Client: What surface does this antibody Fv cover?

Consultant: A patch of helices and adjoining loops, part charged and part hydrophobic, on the regulatory protein RecX from Acinetobacter. All structures and binding outcomes here are computational estimates, not measurements.

Client: Here are the sequences, numbered sequentially along each chain.

Target: MGFFNTSDQDNHVHNLLLNKKEILMEYRVDVLVEKYIGASKEIQQIIVQILKERGYSSREIEHMLKENK

Starting design: VH: QVQLVESGGGVVQPGRSLRLSCAASGFTFKYFRMHWVRQAPGKGLEWVAVIFVSGISTYSVDSVKGRFTISRDNSKNTLFLQMNSLRAEDTAVYYCAKQGVGPRPKRSSGVWGQGTTVTVSS VL: QSVLTQPPSVSAAPGQKVTISCSGSSSIFGKNLFSWYQQLPGTAPKLLIYDNNKRPSGIPDRFSGSKSGTSTTLGITGLQTGDEADYYCGTFDDSRNELVFGGGTKLTVL

Structure prediction before any mutation:
Amino acid sequence: MGFFNTSDQDNHVHNLLLNKKEILMEYRVDVLVEKYIGASKEIQQIIVQILKERGYSSREIEHMLKENK
Amino acid sequence: QVQLVESGGGVVQPGRSLRLSCAASGFTFKYFRMHWVRQAPGKGLEWVAVIFVSGISTYSVDSVKGRFTISRDNSKNTLFLQMNSLRAEDTAVYYCAKQGVGPRPKRSSGVWGQGTTVTVSS
Amino acid sequence: QSVLTQPPSVSAAPGQKVTISCSGSSSIFGKNLFSWYQQLPGTAPKLLIYDNNKRPSGIPDRFSGSKSGTSTTLGITGLQTGDEADYYCGTFDDSRNELVFGGGTKLTVL
Repeated sequence: MGFFNTSDQDNHVHNLLLNKKEILMEYRVDVLVEKYIGASKEIQQIIVQILKERGYSSREIEHMLKENK
Repeated sequence: QVQLVESGGGVVQPGRSLRLSCAASGFTFKYFRMHWVRQAPGKGLEWVAVIFVSGISTYSVDSVKGRFTISRDNSKNTLFLQMNSLRAEDTAVYYCAKQGVGPRPKRSSGVWGQGTTVTVSS
Repeated sequence: QSVLTQPPSVSAAPGQKVTISCSGSSSIFGKNLFSWYQQLPGTAPKLLIYDNNKRPSGIPDRFSGSKSGTSTTLGITGLQTGDEADYYCGTFDDSRNELVFGGGTKLTVL
């Protein structure tokens, strides 16, 4: 019986002291959107920054994150 | 793996309409911009239109504005191109394309399907 | 007419190396990432290189890509007769919200 309190693809993301953005940057967009919903404001801001760097427009980001709230 | 399967091509007379469809799988369709790209016989690749993730923002090449409408149904993973007032110069293979491959999908082109052929002739 | 300029043709013997260039303005070469496509006769274009220098799964390492200044280059080593095709570079232009392609290069393996 597995433990699924994080994404199934990332059971090793537990050391936040190193670089939260560097860890999050490795995820596919669908995983980032999932992680946004329950995240702290700090993590949410990092996810928005990553999506902007990937080239999503502000309207696209708003749509993607609002649809999954 | 990404799969894009276009359909709806055919032979039609000038002035008529066709609707192209593209079935997408292997990625989270609703998070990617989608494009139509065409290739006339013996010619290079020509971008036709783009639709952004929400389905609201669209852009198209000047030669098809007012005649072609790109749309998407994110619940069915399907991209569409409604082509009205077809002209001989619209004759081409039409490809459905997903923008981006790597982790920065919005700065690059992407992958596309095998295409569907539209022939406009009298 | 192409925003991205490619030579119309290149040729080389089997086993040799060839490069195909793709150049454009500084604005299109800024932060954009470039792809290369192979189009065998009668087929759809196939992705060879993405993000300037990365290969999708299934593409052999004799295909390579690079970007420098205002050009991007496809390299092909160990040429085979099956490499005869049209090759296109492409990217996305954020300022115009469109995909942009080079005019294509016909590779002949002699």

How does heavy Y31P/R33K fare?

Consultant: In CDR-H1, Tyr31 lies against target Val29, Asp30, Val33 and Met64, hydrogen-bonding to Asn68 and, through its backbone, Tyr56. Heavy Arg33 bonds to target Gly55's backbone and salt-bridges Glu60. This candidate scores far below the start, with no reliable pose. Either mutation could be responsible.

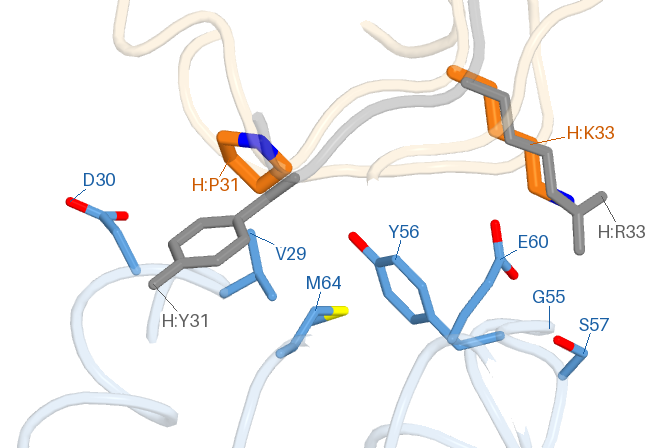
Heavy Y31P/R33K overlaid on the earlier pose near target Val29 and Glu60, with old side chains gray, new ones orange and target residues blue. Dashes in these pictures mark polar contacts in a single prediction; only those that persist from model to model count as bonds in the text.

Client: And heavy V53T?

Consultant: Val53, in CDR-H2, touches target Met64 and Glu60, with a backbone hydrogen bond to the latter. The modelled interface deteriorates sharply and its pose becomes uncertain. Threonine has valine's shape, so its hydroxyl probably suits this spot poorly.

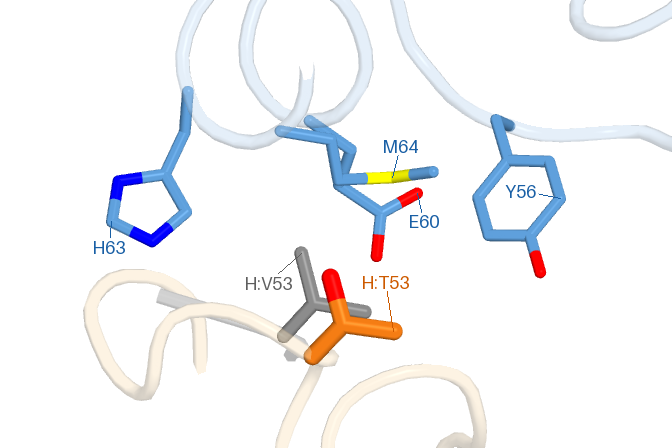
Heavy V53T overlaid near target Glu60 and Met64.

Client: Heavy Y31I/K106T?

Consultant: Tyr31 covers the target's Val29 patch, while Lys106 in CDR-H3 grazes target Arg54. The modelled interaction gets much weaker. Without a dependable pose, the contacts cannot say why.

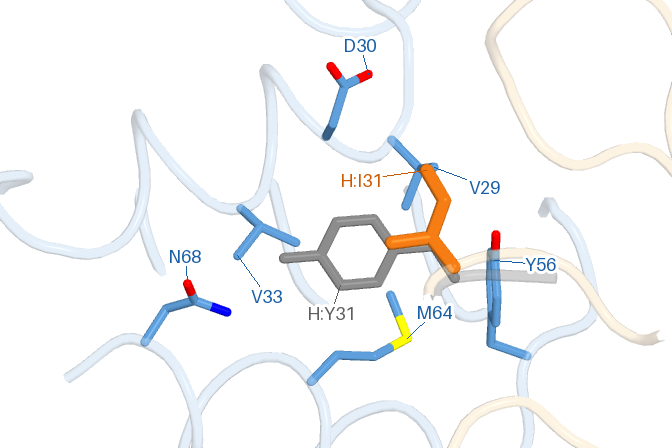
Heavy Y31I overlaid near target Val29, Val33 and Met64.

Client: What about heavy R33F/S54E?

Consultant: Arg33 pairs with target Glu60, and Ser54 in CDR-H2 rests against target His63. The candidate scores far below the start and has no clear placement. Removing a positive charge and adding a negative one near Glu60 may be unfavorable.

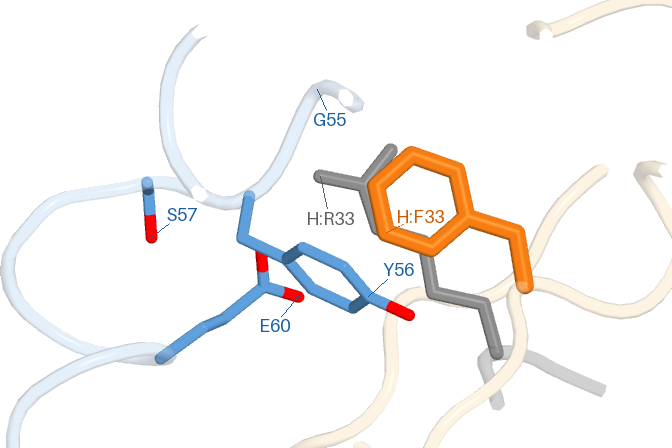
Heavy R33F with target Gly55 and Glu60.

Client: Heavy F52L/S54I?

Consultant: These CDR-H2 residues meet target Glu60 and His63, respectively. The modelled interface deteriorates, leaving no trustworthy pose. Either new shape might fit that helix less well.

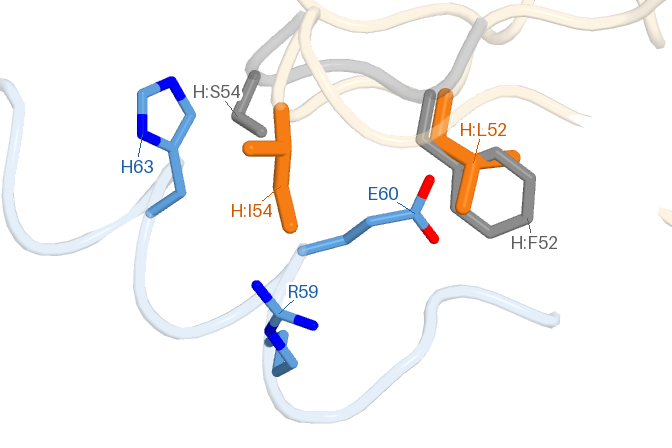
Heavy F52L/S54I with target Glu60 and His63.

Client: What does heavy P105I do?

Consultant: Pro105, in CDR-H3, only brushes target Arg54 and Tyr56. The modelled interaction gets stronger, making this the working design. Ile105 settles against target Arg54, perhaps through its longer reach.

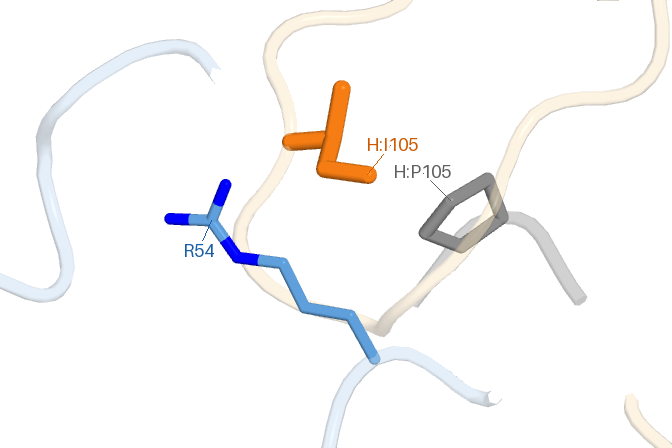
Heavy P105I beside target Arg54 in the new pose.

Client: Then heavy I56T/R104Y?

Consultant: Ile56 in CDR-H2 makes no lasting contact; Arg104 in CDR-H3 salt-bridges target Glu26. This scores far below the working design. The pose shifts, Thr56 stays unengaged, and Tyr104 merely grazes target Met25. Losing the charge pair is a plausible cause, though not isolated.

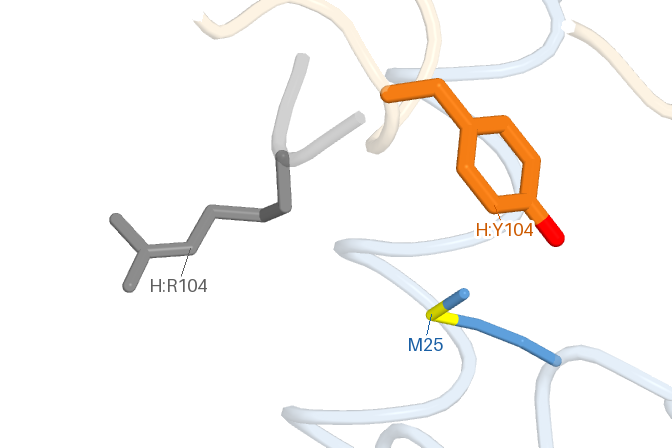
Heavy R104Y near target Met25 in the new pose.

Client: Heavy Y31L/S108D?

Consultant: Tyr31 still covers the target's Val29 patch, and Ser108 in CDR-H3 has no steady partner. The modelled interface improves, and both mutations carry forward. Leu31 keeps the packing and backbone bond. Asp108 touches target Arg28, bonds to Val29's backbone and salt-bridges Arg54. Heavy Ile105 now meets target Tyr27 and Arg28, although heavy Arg107 approaches Arg28's like charge. The aspartate's contacts may explain the gain, but neither mutation appears alone.

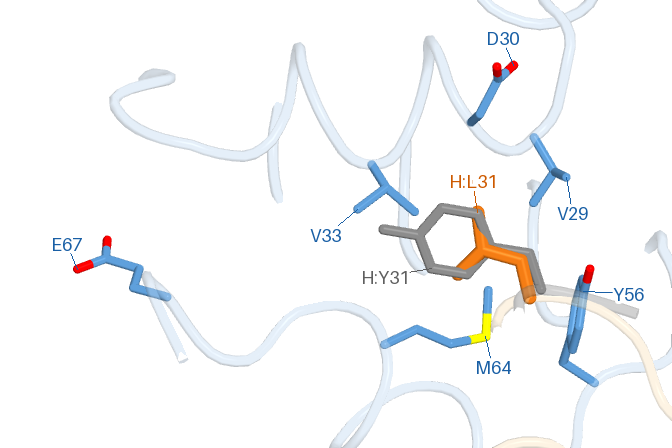
Heavy Y31L with target Val29, Val33 and Met64.

Client: And heavy L31N?

Consultant: Leu31 sits against target Val29, Asp30, Val33 and Met64. With asparagine, the modelled interaction gets far weaker and no convincing pose emerges. The size is similar, so a polar amide probably mismatches this largely hydrophobic patch.

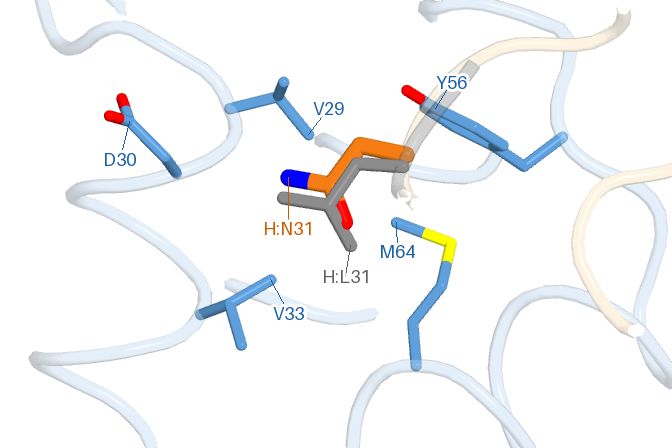
Heavy L31N overlaid near target Val29, Val33 and Met64.

Client: Heavy G100P/I105S?

Consultant: In CDR-H3, Gly100 has no stable contact, while Ile105 leans on target Tyr27 and Arg28. The candidate scores below the working design. Neither new residue engages. Heavy Val101 gains target Arg54, but heavy Arg104 loses its Glu26 bridge, and heavy Arg107 and Asp108 stop packing against target Arg28. Either mutation may reshape the loop.

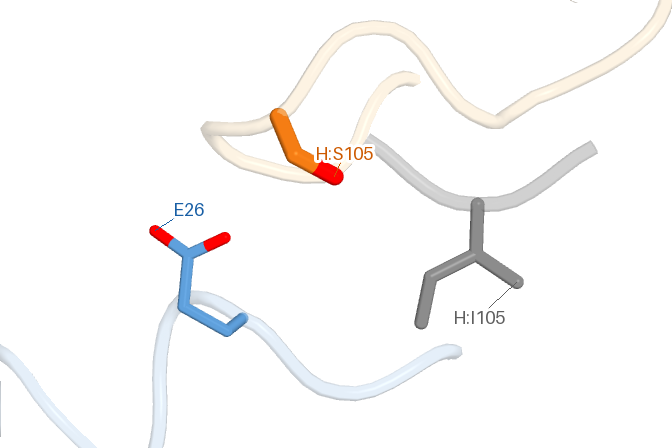
Heavy I105S near target Glu26 in the new pose.

Client: How about heavy R33N/V101L?

Consultant: Arg33 holds target Gly55 and Glu60; Val101 in CDR-H3 contacts target Val29 and Tyr56. The modelled interface deteriorates greatly, with no reliable pose. Short, neutral asparagine cannot keep the salt bridge, and leucine might crowd its neighbors.

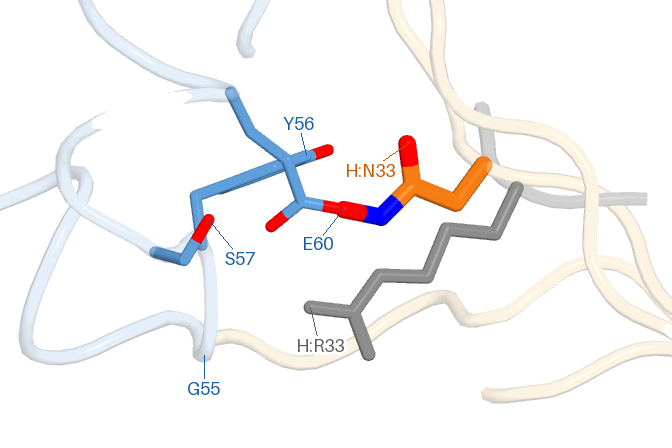
Heavy R33N with target Gly55 and Glu60.

Client: Heavy S57D/I105P?

Consultant: Ser57 in CDR-H2 lacks a steady partner, and Ile105 touches target Tyr27 and Arg28. This scores above the working design and replaces it. Asp57 salt-bridges target Arg59, while the restored Pro105 spans target Glu26, Tyr27 and Arg28. Heavy Arg104 gains a backbone bond to target Arg54, though heavy Thr28 loosens from target Asp30. The charge pair likely helps, but its share is unknown.

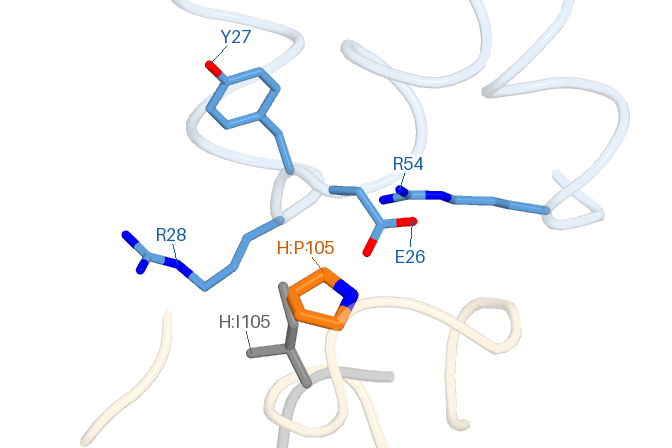
Heavy I105P with target Glu26, Tyr27 and Arg28.

Client: What happens with heavy L31Y/R33D?

Consultant: Leu31 covers the hydrophobic patch, and Arg33 pairs with target Glu60. The modelled interaction gets much weaker, its pose unresolved. Since the start accommodates tyrosine, repulsion between aspartate and Glu60 is the likelier cause.

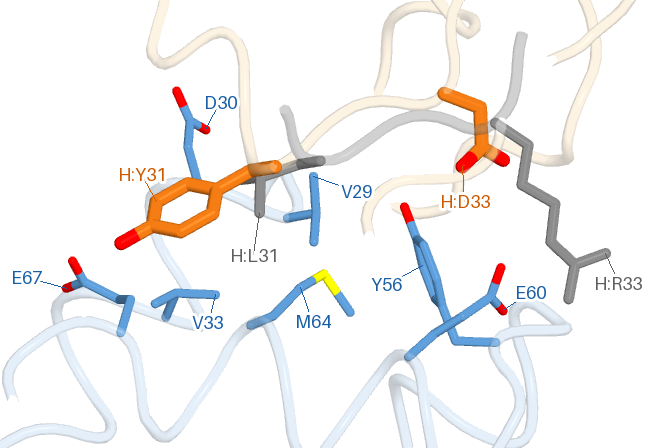
Heavy L31Y/R33D with target Val29, Glu60 and Met64.

Client: Heavy S54N?

Consultant: Ser54 rests against target His63. The candidate scores about level, so the working design keeps serine. Asn54 makes the same contact, suggesting room for another small polar residue.

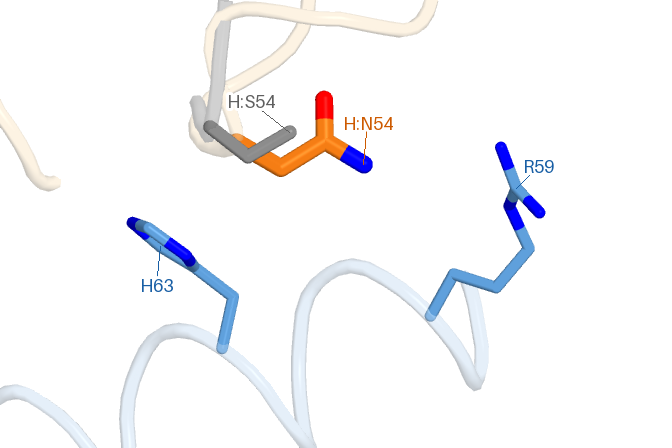
Heavy S54N with target Arg59 and His63.

Client: And heavy D57R?

Consultant: Asp57 salt-bridges target Arg59. Here the modelled interface deteriorates steeply. Arg57 only skims target Ser57, and heavy Val53 loses its contact with target Tyr56. Reversing the charge probably turns attraction into repulsion.

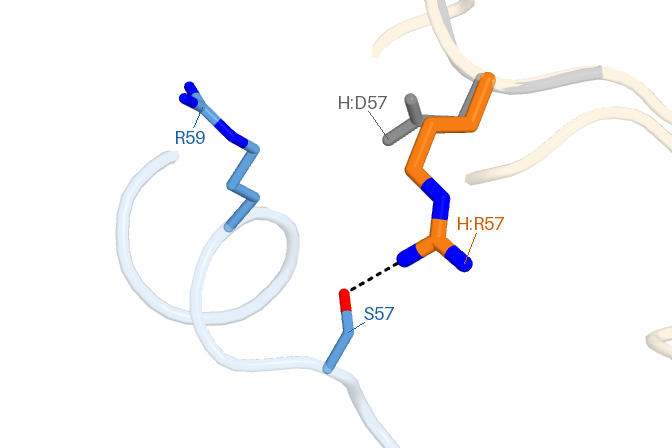
Heavy D57R with target Ser57 and Arg59.

Client: Heavy T28N/V53R?

Consultant: Thr28 in CDR-H1 hardly reaches target Asp30, whereas Val53 nestles among target Tyr56, Glu60 and Met64. The pair scores far below the working design, without a clear pose. Arginine may be too large and polar there, though the other mutation could contribute.

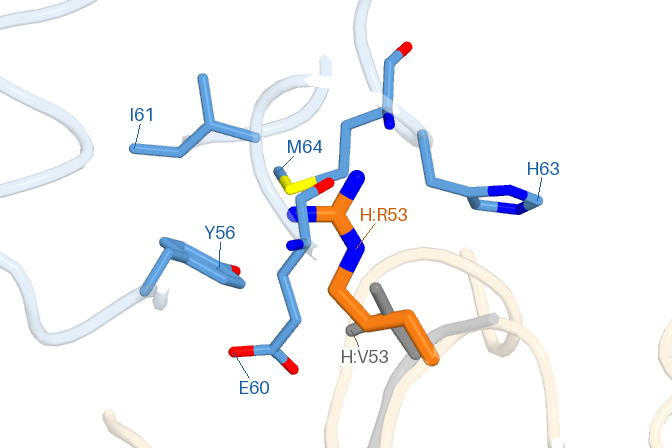
Heavy V53R overlaid near target Tyr56, Glu60 and Met64.

Client: What about heavy L31F/D57Q?

Consultant: Leu31 covers the hydrophobic patch, and Asp57 pairs with target Arg59. The modelled interaction gets weaker. Phe31 keeps leucine's contacts, while Gln57 touches Arg59 without a salt bridge. Heavy Thr28 regains target Asp30, and heavy Val53 loses target Tyr56. The missing charge is a likely, unproven, explanation.

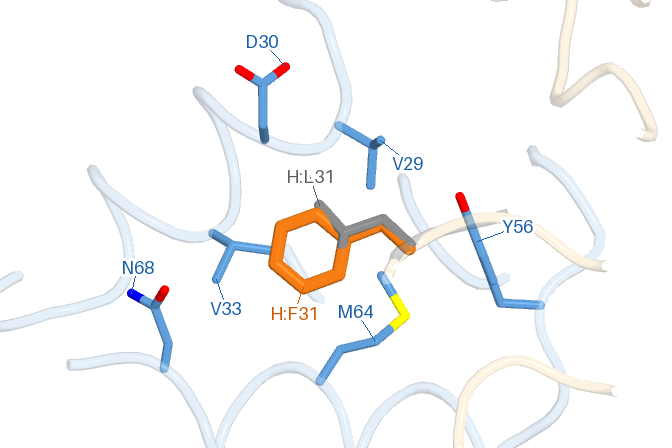
Heavy L31F with target Val29, Val33 and Met64.

Client: Which design ranks highest overall?

Consultant: The one carrying heavy Y31L/S57D/S108D, with proline back at heavy 105. It scores far above the start, with a confidently predicted interface.

Its sequence: VH: QVQLVESGGGVVQPGRSLRLSCAASGFTFKLFRMHWVRQAPGKGLEWVAVIFVSGIDTYSVDSVKGRFTISRDNSKNTLFLQMNSLRAEDTAVYYCAKQGVGPRPKRDSGVWGQGTTVTVSS VL: QSVLTQPPSVSAAPGQKVTISCSGSSSIFGKNLFSWYQQLPGTAPKLLIYDNNKRPSGIPDRFSGSKSGTSTTLGITGLQTGDEADYYCGTFDDSRNELVFGGGTKLTVL

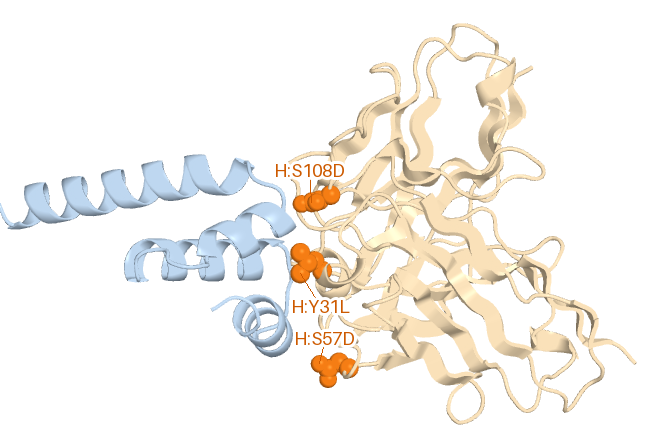
The final complex, target pale blue and binder pale orange, with side chains that differ from the start as orange spheres.

Client: So what does this target want from a binder?

Consultant: The predictions favor an interface carried by the heavy chain, with hydrophobic contacts flanked by complementary charges. Leucine at heavy 31 covers target Val29, Val33 and Met64, where aromatic rings also fit. Valine at heavy 53 meets target Tyr56 and Met64. Heavy 54 accepts serine or asparagine, and heavy 105 packs with proline or isoleucine.

They also favor arginines at heavy 33, facing target Glu60, and heavy 104, facing target Glu22 and Glu26, with aspartates at heavy 57 and 108 opposite target Arg59 and Arg54. They disfavor asparagine at heavy 31, polar residues at heavy 53, a positive charge at heavy 57 and replacing either arginine, although the evidence for those arginines and Asp108 comes only from paired mutations.